Mutating a minibinder against a Chlorobium Rap1a immunity protein

The target is a Rap1a immunity protein domain-containing protein from Chlorobium sp.

Target sequence: MKKILLVVTLCLLSFQTAQAEFKTGNGLVATWREYQKSCTGKTYNPNDDGFYTGYIAAVCDSSTHILFSIPEGATLGQACDVVGKWLDGHPEEWNKPAQQLVVKALKEAFPLGKKSAKRK

Starting binder: GLVRRFLARLAATQARQVEELRRRGASEKIVREFDRRFHETFYGLAAYLRDLRASPEYSPEEVREIIRALIARGASRFSSLFRYFLSRA

Predicted starting complex, target first:
């Protein structure tokens, strides 16, 4: 019981710390670079690698079939790569909010309208 | 509120899942990898929820729908993570 309470407290403190930081494309790109390093066996920052993976997963889980349509067979790694390659190609947008860029990249790769039309 | 209660529930569930992995004989390597995976994902998810709630792009109704979808699917993602590590124990 005391261990569970401690873990819950630490996780809630992490959420409050995240609330103090606003993420832009510049910050997201930095985490994308660490994700790439982890995928190629290089020395990497595991906090930034995990942040990138978790951020992309959260956008996918919250918004698929609402803002875009991730195909049933697509993996989280595929979504992470789609977003990362989009960021690499659009440095002029890196000053914008990170969530906005992730949504834009996923909308371009997995448009909602075509998938919704097939399902209905 | 709703977001805080969801995050607290995830953290409490993860703590119980770590104990269960150990009871089932999982190696400390497996337990540490599960714990690392959870915390990495949790931090990114928490940052997204902060950014979403601060975004001017979505109506309050859209934000609620997005948060409800995340709660439904996010819990499933963490349950699937646990089942994966159980199968490796």
């Amino acid at each position: 019981m005391k261990k569970i309470l401690l873990v819950v407290t630490l996780c809630l403190l992490s959420f409050q710390t995240a609330q103090a930081e606003f993420k832009t494309g510049n910050g997201l790109v930095a985490t994308w670079r660490e994700y790439q390093k982890s995928c190629t066996g290089k020395t990497y920052n595991p906090n930034d690698d995990g942040f990138y993976t978790g951020y992309i997963a959260a956008v996918c889980d919250s918004s698929t079939h609402i803002l875009f349509s991730i195909p049933e067979g697509a993996t989280l790694g595929q979504a992470c790569d789609v977003v990362g390659k989009w960021l690499d190609g659009h440095p002029e947008e890196w000053n914008k909010p990170a969530q906005q860029l992730v949504v834009k990249a996923l909308k371009e790769a997995f448009p909602l309208g075509k998938k919704s039309a097939k399902r209905k | 509120g709703l977001v805080r209660r969801f995050l607290a529930r995830l953290a409490a569930t993860q703590a119980r899942q770590v104990e269960e992995l150990r009871r089932r004989g999982a190696s400390e390597k497996i337990v540490r990898e599960f714990d690392r995976r959870f915390h990495e994902t949790f931090y990114g998810l928490a940052a997204y929820l902060r950014d979403l709630r601060a975004s001017p792009e979505y109506s309050p109704e859209e934000v609620r729908e997005i948060i409800r979808a995340l709660i439904a699917r996010g819990a499933s993602r963490f349950s699937s993570l646990f089942r994966y590590f159980l199968s490796r124990a």

All structures and outcomes here are computed predictions, not measurements, and real binding may differ.

The first variant is Tyr43Trp + Tyr48Leu, both in binder helix 2. Tyr43 rests against the target's Phe51, while Tyr48 lies across its Tyr55, Ala58, Val59 and Gln99 and hydrogen bonds to Ser62. The variant ranks lower than the starting design. It cannot be placed reliably on the target, so it is unclear whether the larger ring at 43 or the smaller side chain at 48 is responsible.

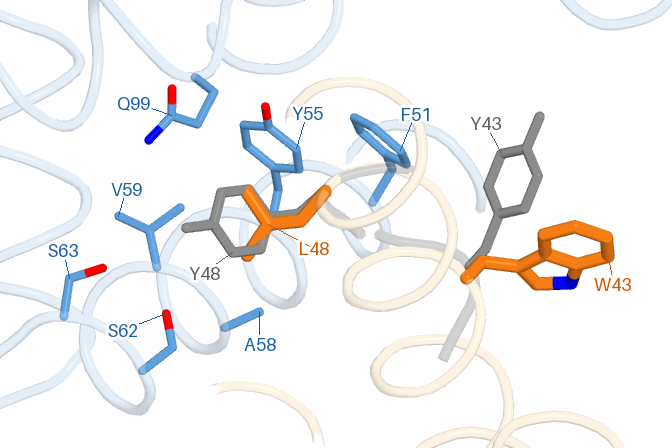
Tyr48Leu and Tyr43Trp near target Phe51, Tyr55 and Ser62, with old side chains gray, new ones orange and target residues blue. Dashes in these pictures mark polar contacts in a single prediction; the text counts only contacts that most of the models share.

Ala11Met + Leu70Val alters binder helices 1 and 3. Ala11 sits against target Val7, Val8 and Cys11, and Leu70 against Ala58 and Ser62. This ranks lower than the start, with no dependable binding position. Methionine may crowd a spot suited to alanine, or valine may fall short of leucine's reach.

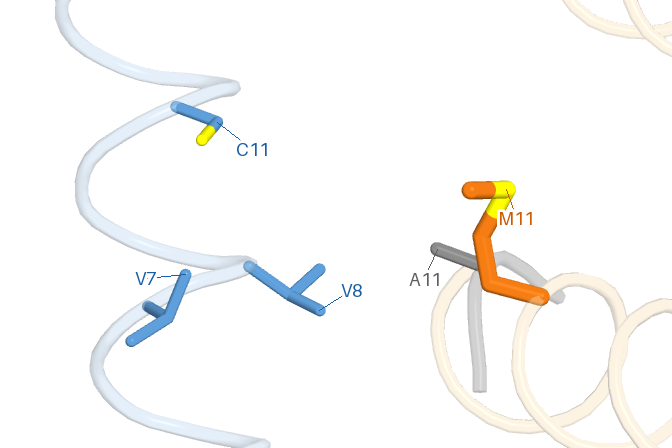
Ala11Met beside target Val7, Val8 and Cys11.

Next comes Arg53Met + Ile66Met. Arg53, in helix 2, grazes target Phe15, and the binder's Ile66, in helix 3, contacts target Ser62. The pair ranks far higher and becomes the running best. Met53 still only brushes Phe15, but Met66 keeps Ser62 and also reaches the target's Ile66 and Leu67. A longer, flexible nonpolar side chain plausibly suits that greasy loop, though neither mutation is tested alone.

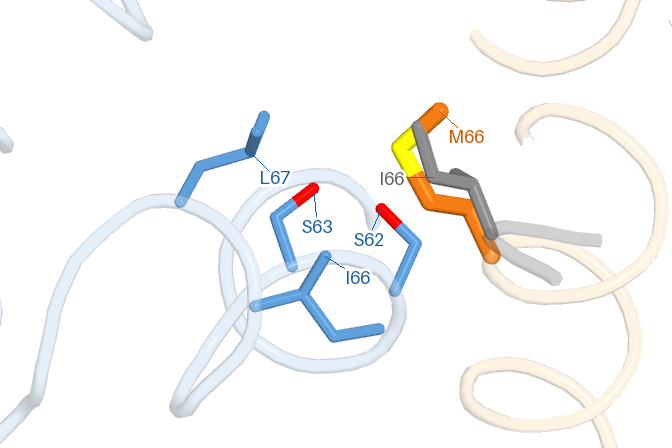
Binder Ile66Met with target Ser62, Ile66 and Leu67.

In Gln14Glu + Tyr58Glu, the helix 1 glutamine just skims target Val7. Tyr58, in the loop after helix 2, leans on target Leu67 and hydrogen bonds to Gln99. The result ranks far lower than the running best. Glu14 has no consistent partner, Glu58 hardly reaches Gln99, and helix 1 loses contacts with target Ile4 and Phe15. Replacing a ring with a charge beside a leucine is a likely cost.

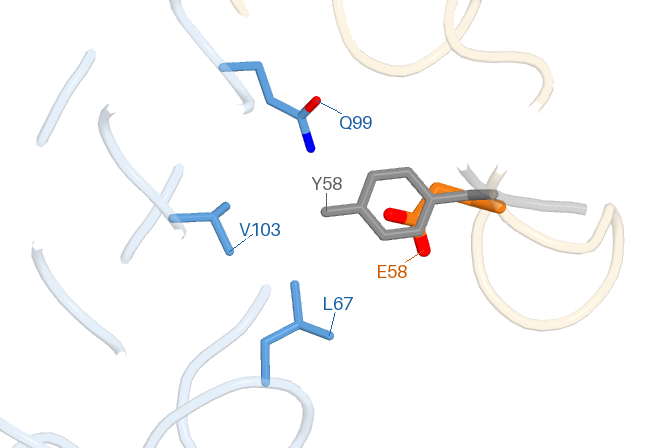
Tyr58Glu near target Leu67, Gln99 and Val103.

Ala11Asn + Gly44Trp replaces the alanine facing target Val7, Val8 and Cys11, and a helix 2 glycine lightly touching Phe51, Gly54 and Tyr55. It ranks far lower. Trp44 meets Phe51, but Asn11 finds no stable contact and other helix 1 contacts disappear. Asparagine is a poor match for a nonpolar patch, and tryptophan may be too bulky where the helices approach closely.

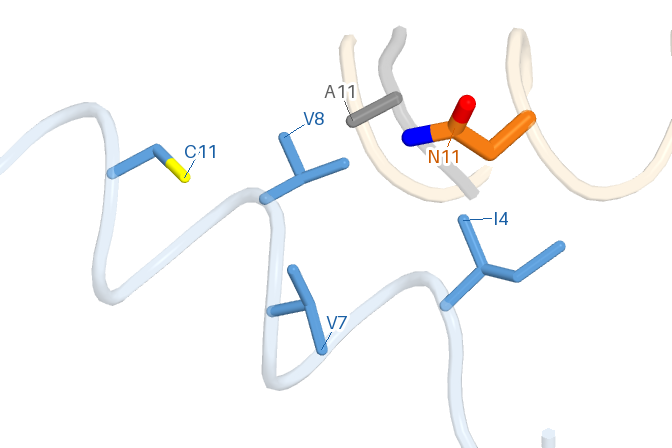
Ala11Asn beside target Ile4, Val7, Val8 and Cys11.

Arg37Ser + Glu40Gly shortens two helix 2 side chains. Arg37 has no lasting target contact, and Glu40 lies against target Pro46 and Gly50. Ranking higher, this takes over as the running best. Ser37 skims Pro46 and Gly50, and Gly40 makes a backbone-to-backbone hydrogen bond with Phe51. Binder Glu33 gains a hydrogen bond to target Tyr44, and Arg36 gains bonds to Asn45 and Asn47. Less bulk probably lets the helix settle closer. It may also help to remove a glutamate that began near the like charge of target Asp49.

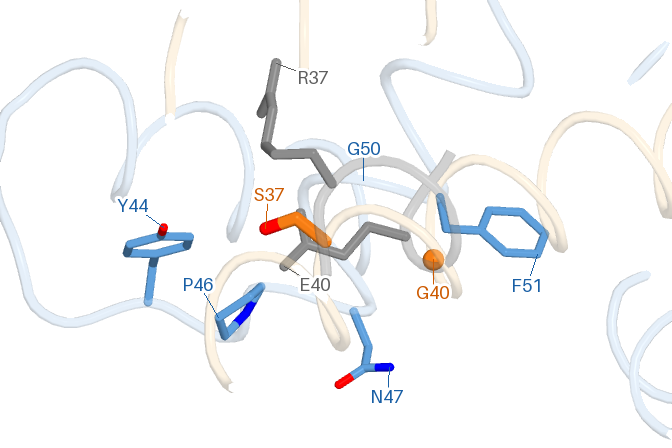
Glu40Gly and Arg37Ser near target Pro46, Gly50 and Phe51.

With Ala15Leu + Tyr48Phe, the residues replaced are a helix 1 alanine grazing target Ile4 and the tyrosine that spans Tyr55, Ala58, Val59 and Gln99 and bonds to Ser62. The ranking is about level, so the running best stays. Leu15 meets Ile4 more fully, and Phe48 covers the same surface without the hydrogen bond, suggesting the hydroxyl is dispensable.

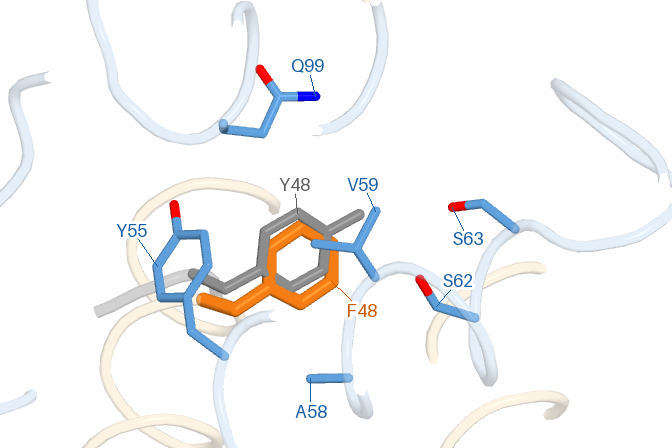
Tyr48Phe among target Tyr55, Ala58, Val59, Ser62 and Gln99.

Gly40Glu + Tyr58Lys changes the glycine bonded to the backbone of target Phe51 and the tyrosine touching Leu67 and Gln99. This variant ranks far lower. The binder shifts, Glu40 presses against Gly50 without that backbone bond, and Glu33 and Arg36 lose their hydrogen bonds to the target. Lys58 only brushes Gln99. Both charges at 58 now accompany large drops, which points to the ring's value, although the restored glutamate may share the blame.

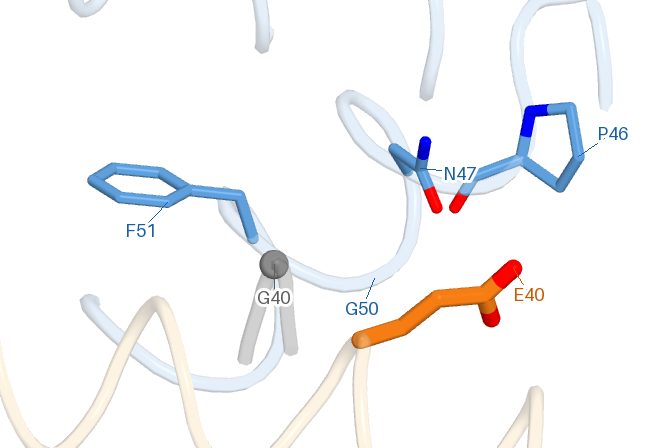
Gly40Glu near target Pro46, Asn47, Gly50 and Phe51.

Arg73Lys + Arg77Lys swaps two helix 3 arginines. Arg73 hydrogen bonds to the backbone of target Asp61, while Arg77 forms a salt bridge with Asp61 and touches Ala57 and Leu76. It ranks about the same and is not kept. Lys73 stays against Asp61 without the hydrogen bond, and Lys77 retains the salt bridge, so lysine seems an adequate substitute.

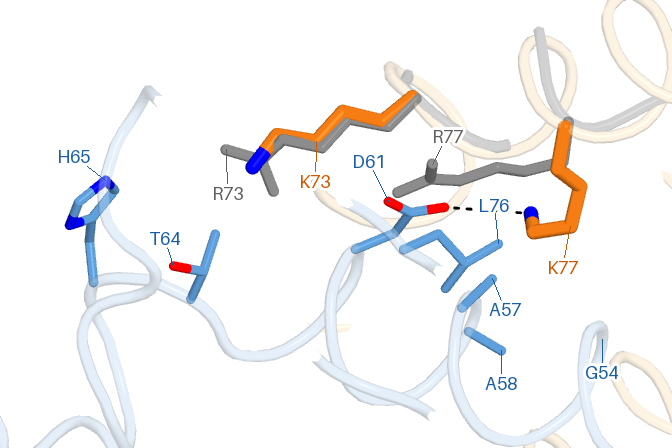
Arg77Lys and Arg73Lys around target Ala57, Asp61 and Leu76.

Gly44Trp + Ala46Gln enlarges the helix 2 glycine near target Phe51, Gly54 and Tyr55, along with an alanine touching Phe15. The design ranks far lower. Trp44 contacts Phe51 and Gly54, and Gln46 keeps Phe15, but binder Glu33 and Arg36 lose their hydrogen bonds to Tyr44 and Asn45. Both variants containing Trp44 fall sharply, consistent with the ring wedging the helices apart.

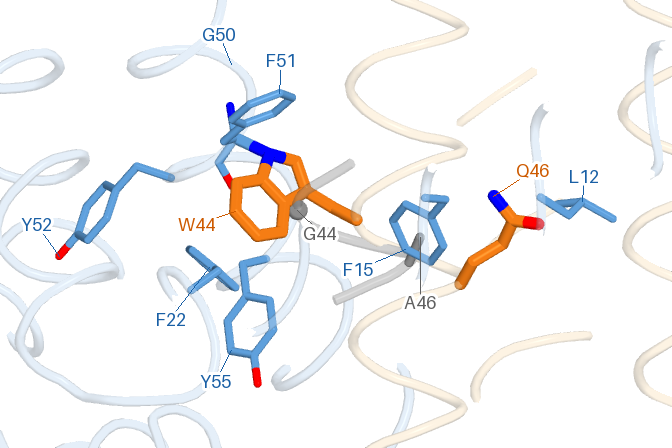
Gly44Trp and Ala46Gln near target Phe15, Phe51 and Tyr55.

Tyr48Thr + Ser55Ile replaces the broadly contacting helix 2 tyrosine and a loop serine just within reach of target Gln99. The ranking hardly moves, and the running best stands. Thr48 touches Ala58 and Val59 and hydrogen bonds to the backbone of target Tyr55, while Ile55 rests against Gln99. These contacts may offset the missing ring, which is evidently not essential here.

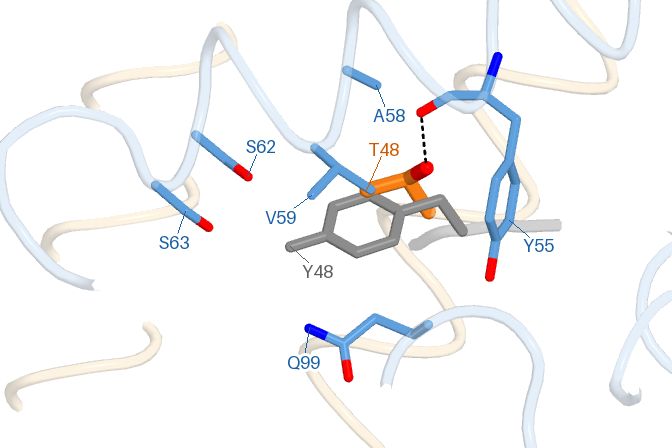
Tyr48Thr with target Tyr55, Ala58 and Val59.

In Arg50Glu + Ala69Ile, the helix 2 arginine skims target Phe15, Gln16 and Gln19, and the helix 3 alanine touches Ser62. This ranks roughly even and is set aside. Glu50 grazes target Lys23, and Ile69 makes only light contact with Asp61, Ser62 and Ile66. Such loose contacts may explain why even a charge reversal matters little.

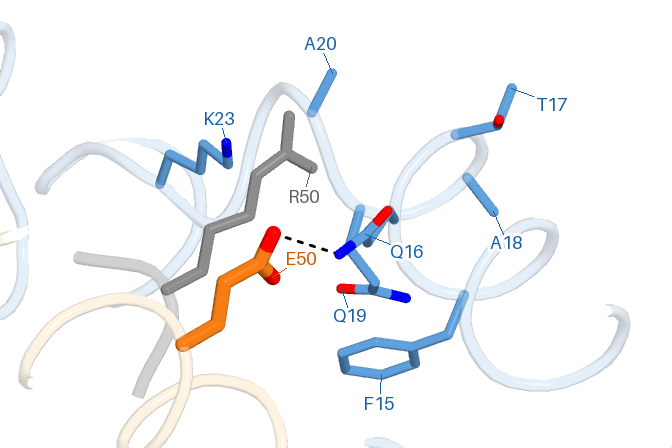
Arg50Glu near target Phe15, Gln16, Gln19 and Lys23.

Thr41Arg + Ala47Ser sits in helix 2, where Thr41 lightly touches target Gly50, Phe51 and Gly54, and Ala47 lies against Phe51 and Tyr55. It ranks higher and is the new running best. Arg41 hydrogen bonds to Thr53, lies over Gly54 and makes a backbone bond with Gly50. Ser47 keeps alanine's partners, and binder Asp51 and Ala54 gain contact with target Phe22. Arginine's reach and polar tip offer the likelier explanation, though the two mutations are not separated.

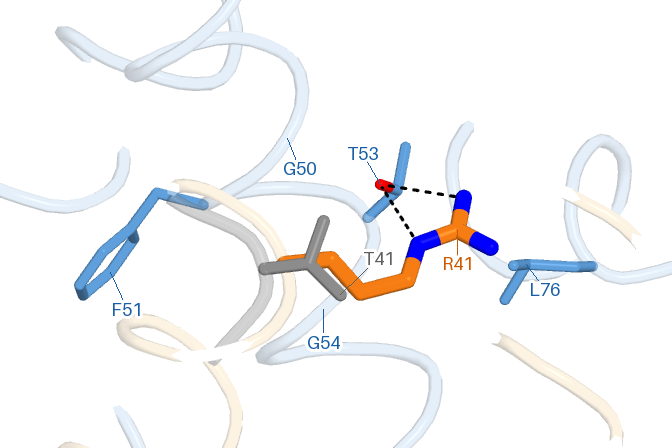
Thr41Arg beside target Gly50, Thr53 and Gly54.

Leu45Ser + Glu61Trp changes a helix 2 leucine grazing target Gly54, Tyr55 and Ala58, and a helix 3 glutamate with no regular target contact. The rank is essentially unchanged, so neither carries forward. Ser45 hydrogen bonds to the backbone of Gly54, while Trp61 finds no steady partner. Binder Arg36 loses its backbone bond to Asn47, perhaps cancelling any gain.

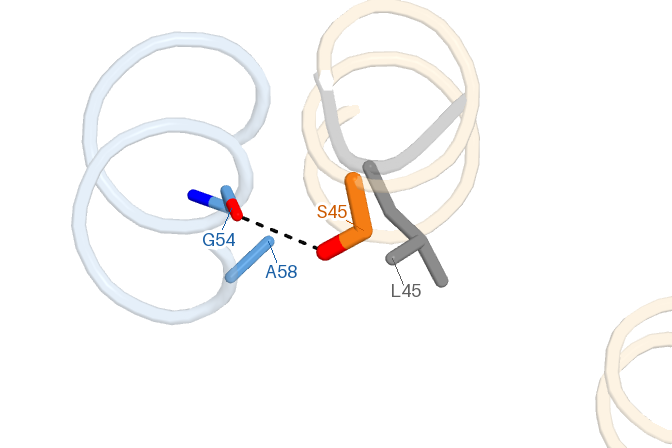
Leu45Ser next to target Gly54 and Ala58.

Glu33Phe + Leu45Tyr replaces that same leucine and the helix 2 glutamate that bonds to target Tyr44 and touches Pro46. It ranks on a par with the running best, which stays. Phe33 lies against Tyr44 and Pro46, and Tyr45 covers Gly54, Ala57 and Ala58 while hydrogen bonding to Asp61. However, binder Arg36 loses hydrogen bonds to Asn45 and Asn47, so this looks like a trade.

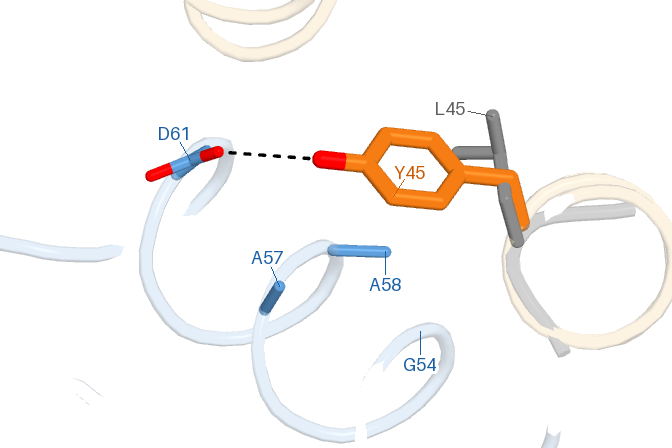
Leu45Tyr with target Gly54, Ala57, Ala58 and Asp61.

Glu65Asp + Arg77Gln alters helix 3, where Glu65 touches target Ile66, and Arg77 contacts Ala57 and forms the Asp61 salt bridge. It ranks about the same and is not adopted. Asp65 has no persistent contact, and Gln77 keeps only Ala57. The salt bridge appears expendable, possibly because exposed charge pairs gain little over contact with water.

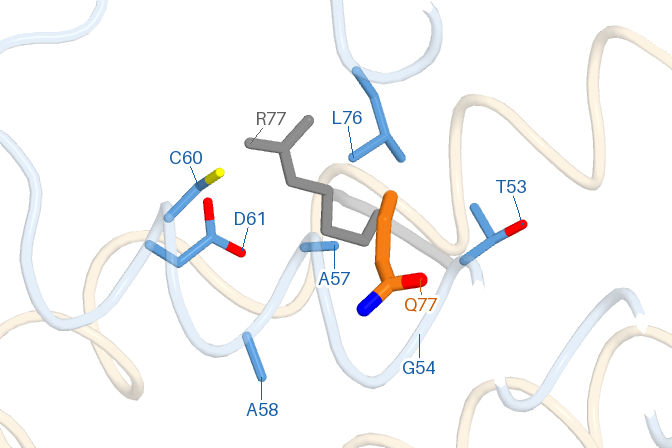
Arg77Gln near target Ala57 and Asp61.

The best design overall carries Arg37Ser + Glu40Gly + Thr41Arg + Ala47Ser + Arg53Met + Ile66Met. It ranks far higher than the start, with a confidently predicted interface.

Final binder: GLVRRFLARLAATQARQVEELRRRGASEKIVREFDRSFHGRFYGLASYLRDLMASPEYSPEEVREMIRALIARGASRFSSLFRYFLSRA

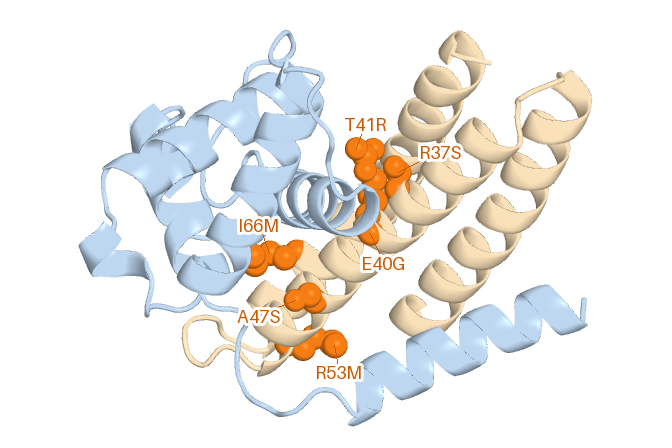
The final complex, with the target pale blue, the binder pale orange and side chains that differ from the start as orange spheres.

The predictions favor a binder whose helix 2 lies close along the target from Gly50 to Ser62. That means glycine at binder positions 40 and 44, small residues at 37 and 47, and arginine at 41 reaching target Thr53. Binder Glu33 and Arg36 add hydrogen bonds at target Tyr44, Asn45 and Asn47. Binder Tyr43 covers Phe51, and position 48 covers Ala58 and Val59, where tyrosine, phenylalanine and threonine all appear workable.

Around that core, the predictions favor methionine at binder 53 near target Phe15, methionine at 66 and leucine at 70 beside target Ser62, and tyrosine at 58 against Leu67 and Gln99. Binder positions 45, 50, 73 and 77 look tolerant, and additional contacts there need not raise predicted affinity. The things to avoid are tryptophan at 44, a charge at 58, a return to glutamate at 40, and larger or polar replacements for Ala11. Since every variant pairs two mutations, each single-position preference remains an inference.